User: Which surface of the target, a VOC domain-containing protein, does this nanobody cover?

Target: MVGADEPEKAKQFYDAVLGALGIGEGNALGERVYYVSATGAFGVGKPADGKPACHANGGTVSFAASGKDAVDAFHAAGLAHGGSDEGGPGKRPNAPGNAYGAYLRDPFGNKICAFTQLPEGE

Starting nanobody: QVQLVESGGGSVQAGGSLRLSCVASGDTRGRTIAGWFRQAPGKEREGVAALVVRTGRTYYADSVKGRFTVSLDNAKNTVYLQMNSLKPEDTALYYCAAYSKRRISADSKYYNDYWGQGTQVTVSA

Here is the predicted structure of the unmutated complex.
Amino acid sequence: MVGADEPEKAKQFYDAVLGALGIGEGNALGERVYYVSATGAFGVGKPADGKPACHANGGTVSFAASGKDAVDAFHAAGLAHGGSDEGGPGKRPNAPGNAYGAYLRDPFGNKICAFTQLPEGE
Amino acid sequence: QVQLVESGGGSVQAGGSLRLSCVASGDTRGRTIAGWFRQAPGKEREGVAALVVRTGRTYYADSVKGRFTVSLDNAKNTVYLQMNSLKPEDTALYYCAAYSKRRISADSKYYNDYWGQGTQVTVSA
């Protein structure tokens, strides 16, 4: 769950970036939007304490991608829909395996990423 | 290094069209995403359109969807932004950007984003 003061704006952004990863449109439930995939669930919306949203305390929400085309699409979708770049698509040698990933900040300051493992030799 | 040069800006009346060009030079082989951004006076820079180089997939801000089209001519290393049905609120300095992966054997904390100087688009009522 990440904080967003404007759930409708959050839905526009996350529908696009998670849609690039093959995750369906979010379900709006009150002041929050939820996304469900085969591996888990993700929520975005107004903080439960009623205070203004702020970006996550040092965490990065990570999403699995089916391949590097999905990672590239995730990043492009975010840039067009009000997100900002936090690390363009590319190999991540400091990550386990043969990782390929991209990082964004959503319009509310939350850091997110999408990652996939490339075949050996790529 | 990648260098980006925008052109095609200018003044038009509302309802008019412009086509922006962004010519890339240097080592473009690692380019993964090409994008267009804009900044109006007193406003934050915002994304307008983005294109995934490998697949041709495109994304647009809601404010321009259906009016703007981003495309890539690989032979000319040129990214275009066709802007139709222009409105006064489209007035801004338009930047192209490229996002490239970096080849580093030991440390990938470096990645490269490249930006042009911008081209002005002014839409009068």

Advisor: It covers the helix running from Lys68 to Ala80, the strand at Asp85 and the loop around Pro89. Numbering is sequential along each chain, not an antibody scheme. All structures and binding effects here are computed, not measured, and may be mistaken.

User: The first trial is Ile33→Arg in the binder's CDR1. The isoleucine rests against the target's Asp72, His75, Ala76 and Pro89. Is the substitution affinity-enhancing, affinity-reducing or neutral?

Advisor: Strongly affinity-reducing, by prediction. The variant has no reliable docked position. A long, charged side chain probably cannot fit this enclosed spot.

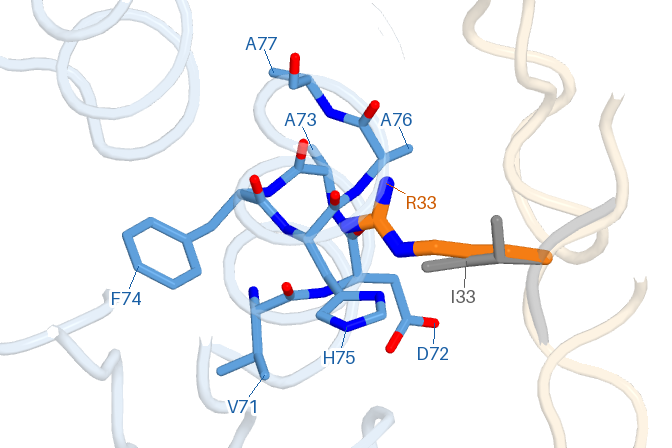
Ile33→Arg laid onto the parent's pose near target Asp72, His75 and Ala76, with the old side chain gray, the new one orange and target residues blue. Each close-up shows one of several predicted models, with close polar atoms joined by dashes; the discussion ignores those that don't recur across predictions.

User: Next door, binder Thr32 leans on target Pro89. Would you keep Thr32→Arg or drop it?

Advisor: Keep it; predicted binding improves greatly, and this becomes the parent, the best design so far. The arginine forms a salt bridge with target Asp72 and a hydrogen bond to target Tyr100. These likely outweigh the nearby positive charge of target Lys68.

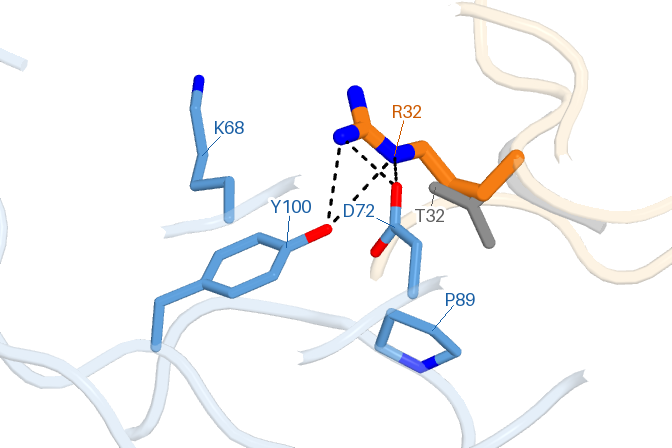
Thr32→Arg with target Lys68, Asp72, Pro89 and Tyr100.

User: In CDR3, Arg102 hydrogen-bonds to the backbone of target Lys91. Does Arg102→Gln bind more tightly than the parent?

Advisor: No, predicted binding is essentially unchanged, so the parent stays. Glutamine hydrogen-bonds to target Arg92 instead, apparently an even trade.

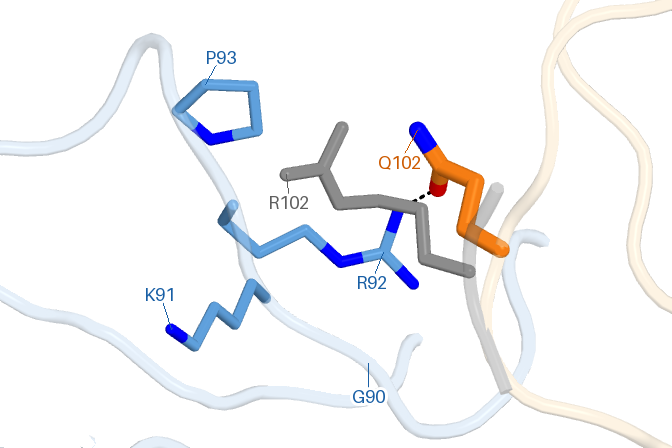
Arg102→Gln beside the target loop from Gly90 to Pro93.

User: Binder Lys101, also in CDR3, just grazes target Pro89. Is Lys101→Arg bad news for binding?

Advisor: Neither good nor bad, as modelled. Arginine brushes target Pro89 and Gly90, and exchanging one long cation for another seems to alter little.

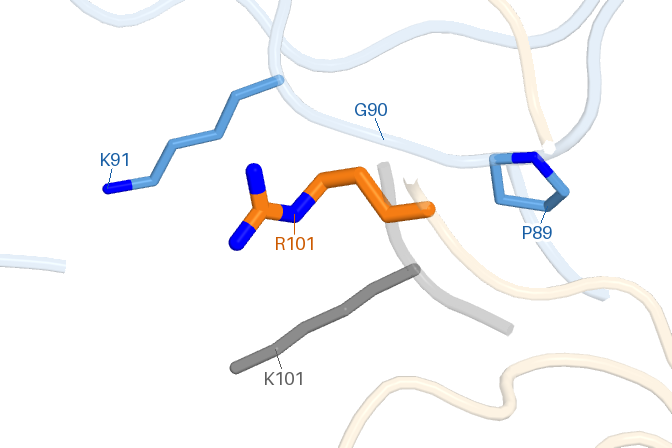
Lys101→Arg with target Pro89, Gly90 and Lys91.

User: Back at binder Arg102, with its bond to the target's Lys91 backbone: if Arg102→Tyr were built, would it beat the parent?

Advisor: Probably not; it is predicted to fall short. Tyrosine only skims target Pro89, Gly90 and Lys91, and binder Ile33 loses contact with target His75. Arginine and glutamine both hydrogen-bond to this loop, so the missing bond may be the cost.

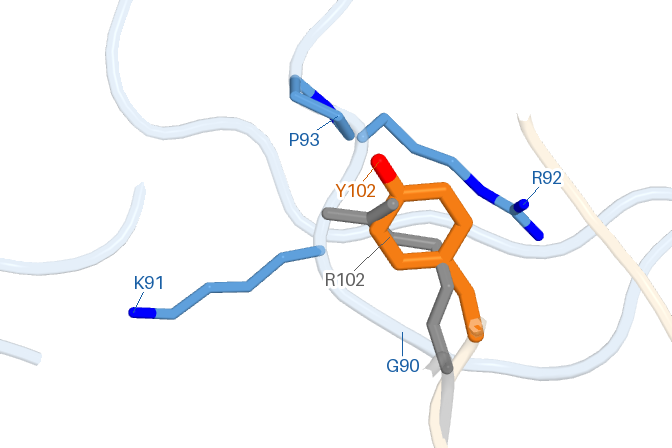
Arg102→Tyr beside target Gly90, Lys91, Arg92 and Pro93.

User: Arg57 in CDR2 lightly touches target Gly19, Ala20 and Ala73. Is it correct that Arg57→Phe outperforms the parent?

Advisor: No, it underperforms in the prediction. Phenylalanine finds no lasting target contact. This edge may suit a flexible polar residue, though such faint contacts hardly explain the loss.

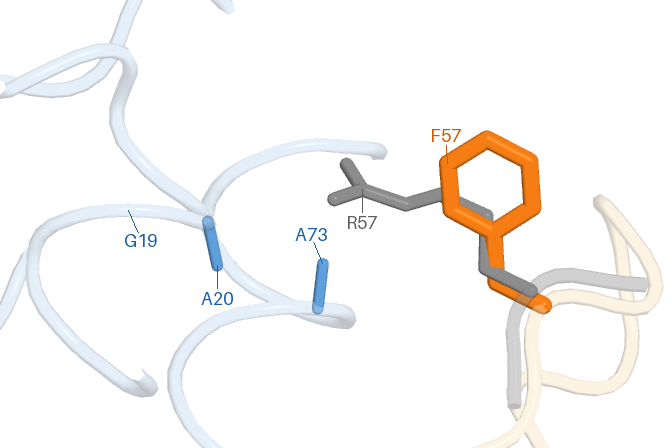
Arg57→Phe with target Gly19, Ala20 and Ala73.

User: How would you categorise Ile33→Val, where the binder's isoleucine meets target Asp72, His75, Ala76 and Pro89?

Advisor: Affinity-neutral, by prediction. Valine gives up His75 but holds the other contacts. Unlike arginine, it remains compact and hydrophobic, which seems to be enough.

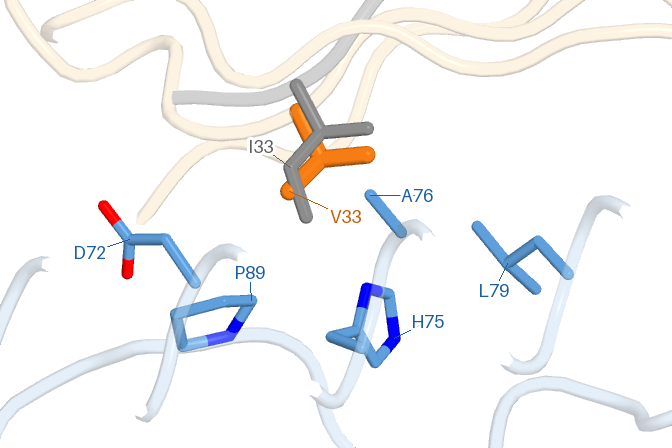
Ile33→Val among target Asp72, His75, Ala76, Leu79 and Pro89.

User: The binder's CDR3 Ser100 is only just in touch with target Pro89. Keep or drop Ser100→Tyr?

Advisor: Either way; predicted binding doesn't shift, and the substitution isn't carried forward. The tyrosine is just as marginal. Binder Ile104 gains contact with target Pro93, while binder Lys101 approaches the like-charged target Lys91, so the effects may cancel.

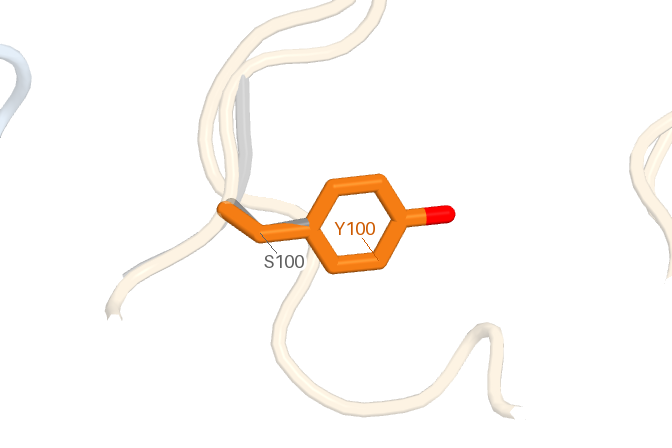
Ser100→Tyr in the binder, with no target residue close enough to draw.

User: Further along CDR3, Tyr110 brushes target Arg92 and Asn94. Does Tyr110→Val tighten binding?

Advisor: No, computed binding is about the same. Valine makes no consistent contact, suggesting that the ring contributes little in this parent.

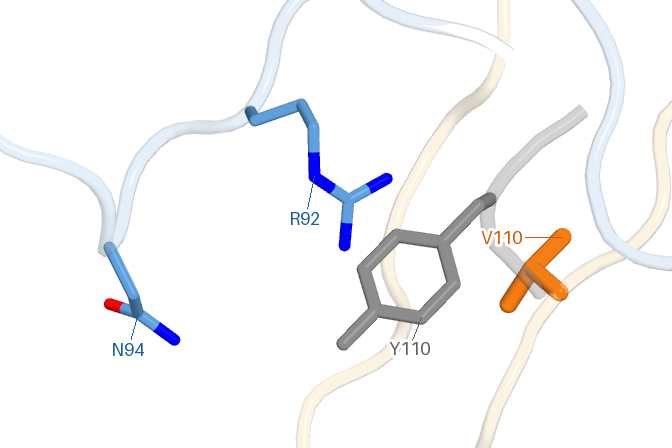
Tyr110→Val with target Arg92 and Asn94.

User: CDR2's Tyr59 lies across target Ala73, Ala76, Ala77 and His81. Is Tyr59→Ile bad news?

Advisor: Yes, the prediction is very bad news. The complex no longer settles into a trustworthy arrangement. Alanines leave a flat helix face that a broad ring can cover, and branched isoleucine probably cannot.

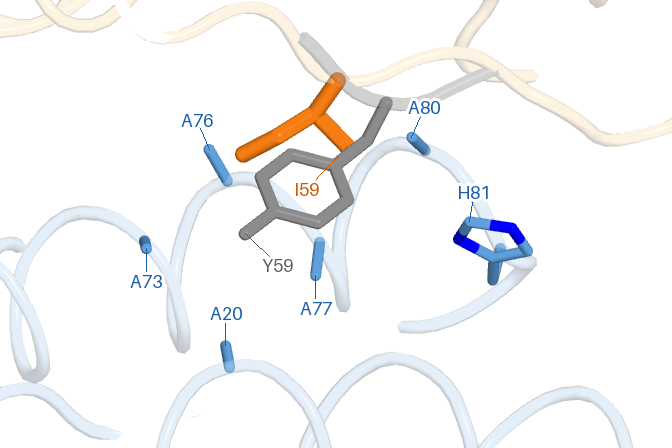
Tyr59→Ile with target Ala73, Ala76, Ala77, Ala80 and His81.

User: Arg54 in CDR2 forms a salt bridge with target Asp69. Would an Arg54→Gln variant beat the parent?

Advisor: Probably not; they are expected to be even. Glutamine scarcely reaches Asp69, so the salt bridge appears dispensable.

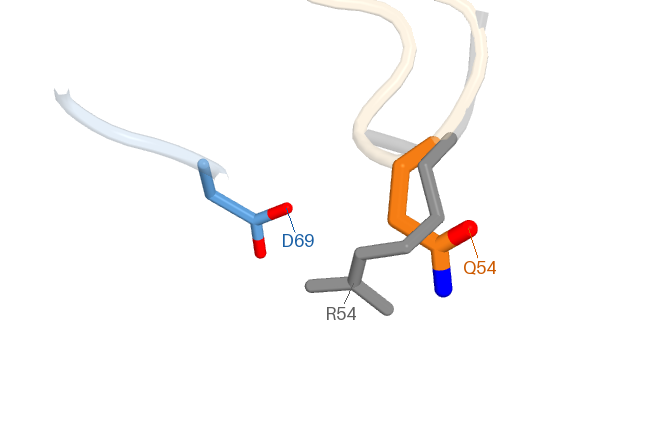
Arg54→Gln with target Asp69.

User: Ala50, also in CDR2, sits against target Ala76. Is it correct to say Ala50→Asn outperforms the parent?

Advisor: No, it is predicted to underperform badly, with no dependable binding position. Two alanines meeting leave little room, so asparagine likely crowds the helix and buries a polar group without a partner.

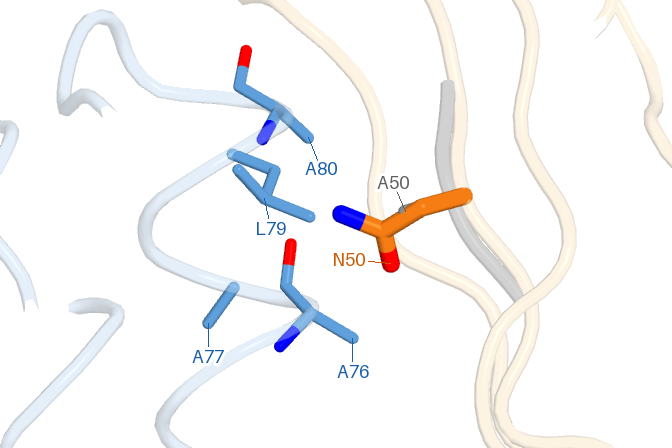
Ala50→Asn laid onto the parent's pose, with target Ala76, Ala77, Leu79 and Ala80.

User: In CDR3, Tyr111 rests on target Asp85. Is Tyr111→Trp enhancing, reducing or neutral?

Advisor: Strongly affinity-reducing, as modelled. Tryptophan hydrogen-bonds to target Asp85 and lies against Glu86 and Gly87, so the contacts don't explain the drop. The larger ring may sit awkwardly against the strand.

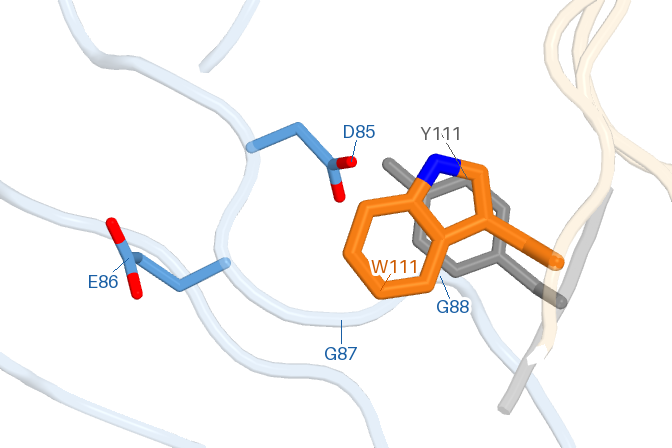
Tyr111→Trp with target Asp85, Glu86, Gly87 and Gly88.

User: Returning to binder Arg54 and its salt bridge to target Asp69, would you keep Arg54→Lys?

Advisor: Drop it; predicted binding suffers. Yet lysine retains the bridge, and binder Ile104 gains contact with target Lys91. The contacts leave the loss unexplained, and since glutamine is tolerated, positive charge alone evidently doesn't decide this position.

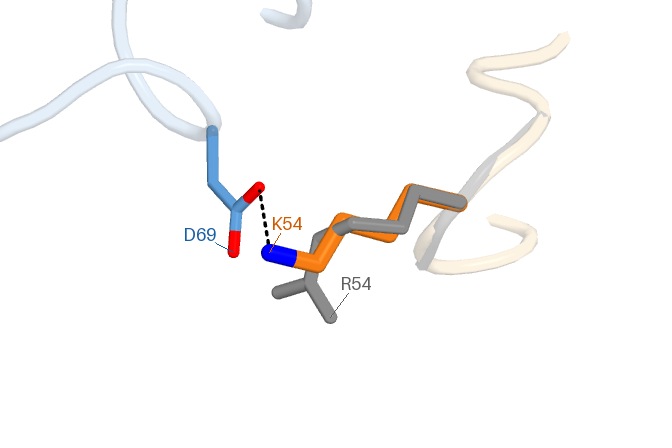
Arg54→Lys with target Asp69.

User: Does Arg54→Asp, replacing that same partner of target Asp69, bind more tightly than the parent?

Advisor: No; predicted binding is far weaker, and no convincing complex emerges. Aspartate would face target Asp69, with Asp72 nearby. Repulsion is the likely cause, as merely losing the bridge costs little with glutamine.

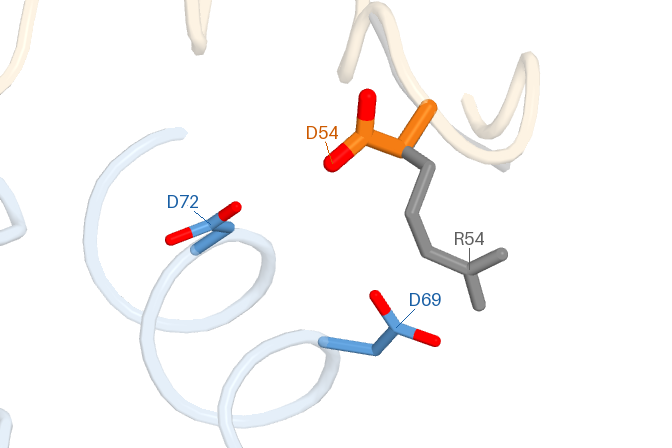
Arg54→Asp laid onto the parent's pose, with target Asp69 and Asp72.

User: Is Lys101→Ser bad news, where the binder's lysine grazes target Pro89?

Advisor: No, it is predicted to be good news, and this becomes the parent. Serine only lightly touches target Pro89, Gly90 and Tyr100. Elsewhere, binder Tyr110 now rests on target Lys91 and Pro93, and binder Tyr111 on target Arg92. Removing a long cation, which arginine doesn't do, may let CDR3 settle against this positively charged loop.

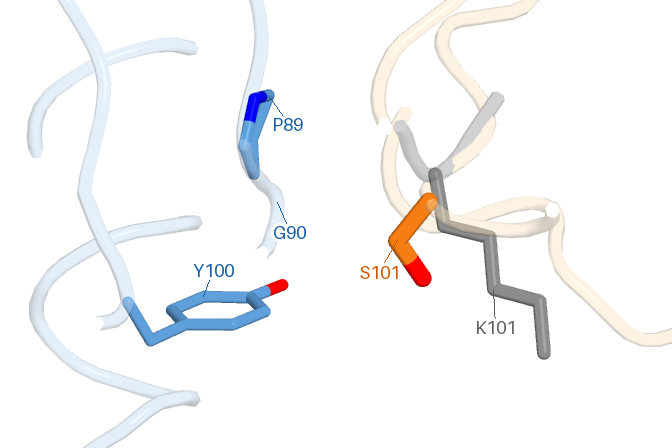
Lys101→Ser with target Pro89, Gly90 and Tyr100.

User: Which design is best overall?

Advisor: The one carrying Thr32→Arg and Lys101→Ser. It is predicted to bind far better than the start, and its interface is modelled with confidence.

Final nanobody: QVQLVESGGGSVQAGGSLRLSCVASGDTRGRRIAGWFRQAPGKEREGVAALVVRTGRTYYADSVKGRFTVSLDNAKNTVYLQMNSLKPEDTALYYCAAYSSRRISADSKYYNDYWGQGTQVTVSA

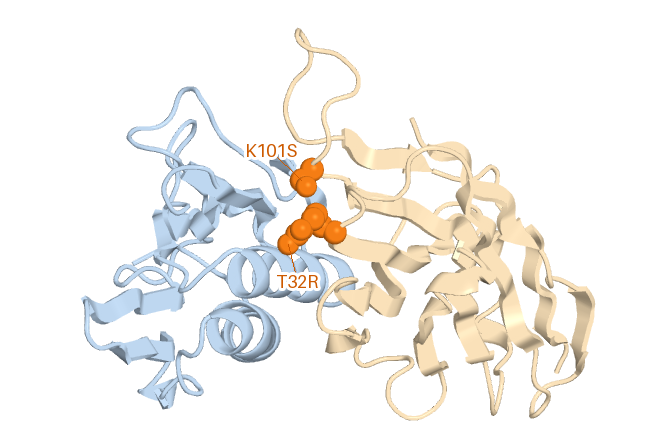
The final complex, with the target pale blue, the binder pale orange and the side chains that differ from the start as orange spheres.

User: What does this target want from a binder?

Advisor: The predictions favor a close, nonpolar fit over the alanine-rich helix: isoleucine or valine at binder position 33, small alanine at 50 and a tyrosine ring at 59. Binder Phe37 and Tyr99 on target Leu79, and backbone hydrogen bonds from binder Tyr60 and Ala61, also contribute contacts, though none is varied here.

Around that core, they favor arginine at binder position 32 to reach target Asp72 and Tyr100, arginine or glutamine at 54 and 102, serine over a long cation at 101, and tyrosine at 111. Positions 100 and 110 tolerate the changes tried, although Tyr110 joins the interface once Ser101 is present.

They disfavor bulkier polar or charged residues at 33 and 50, isoleucine at 59, lysine and especially aspartate at 54, phenylalanine at 57, tyrosine at 102 and tryptophan at 111.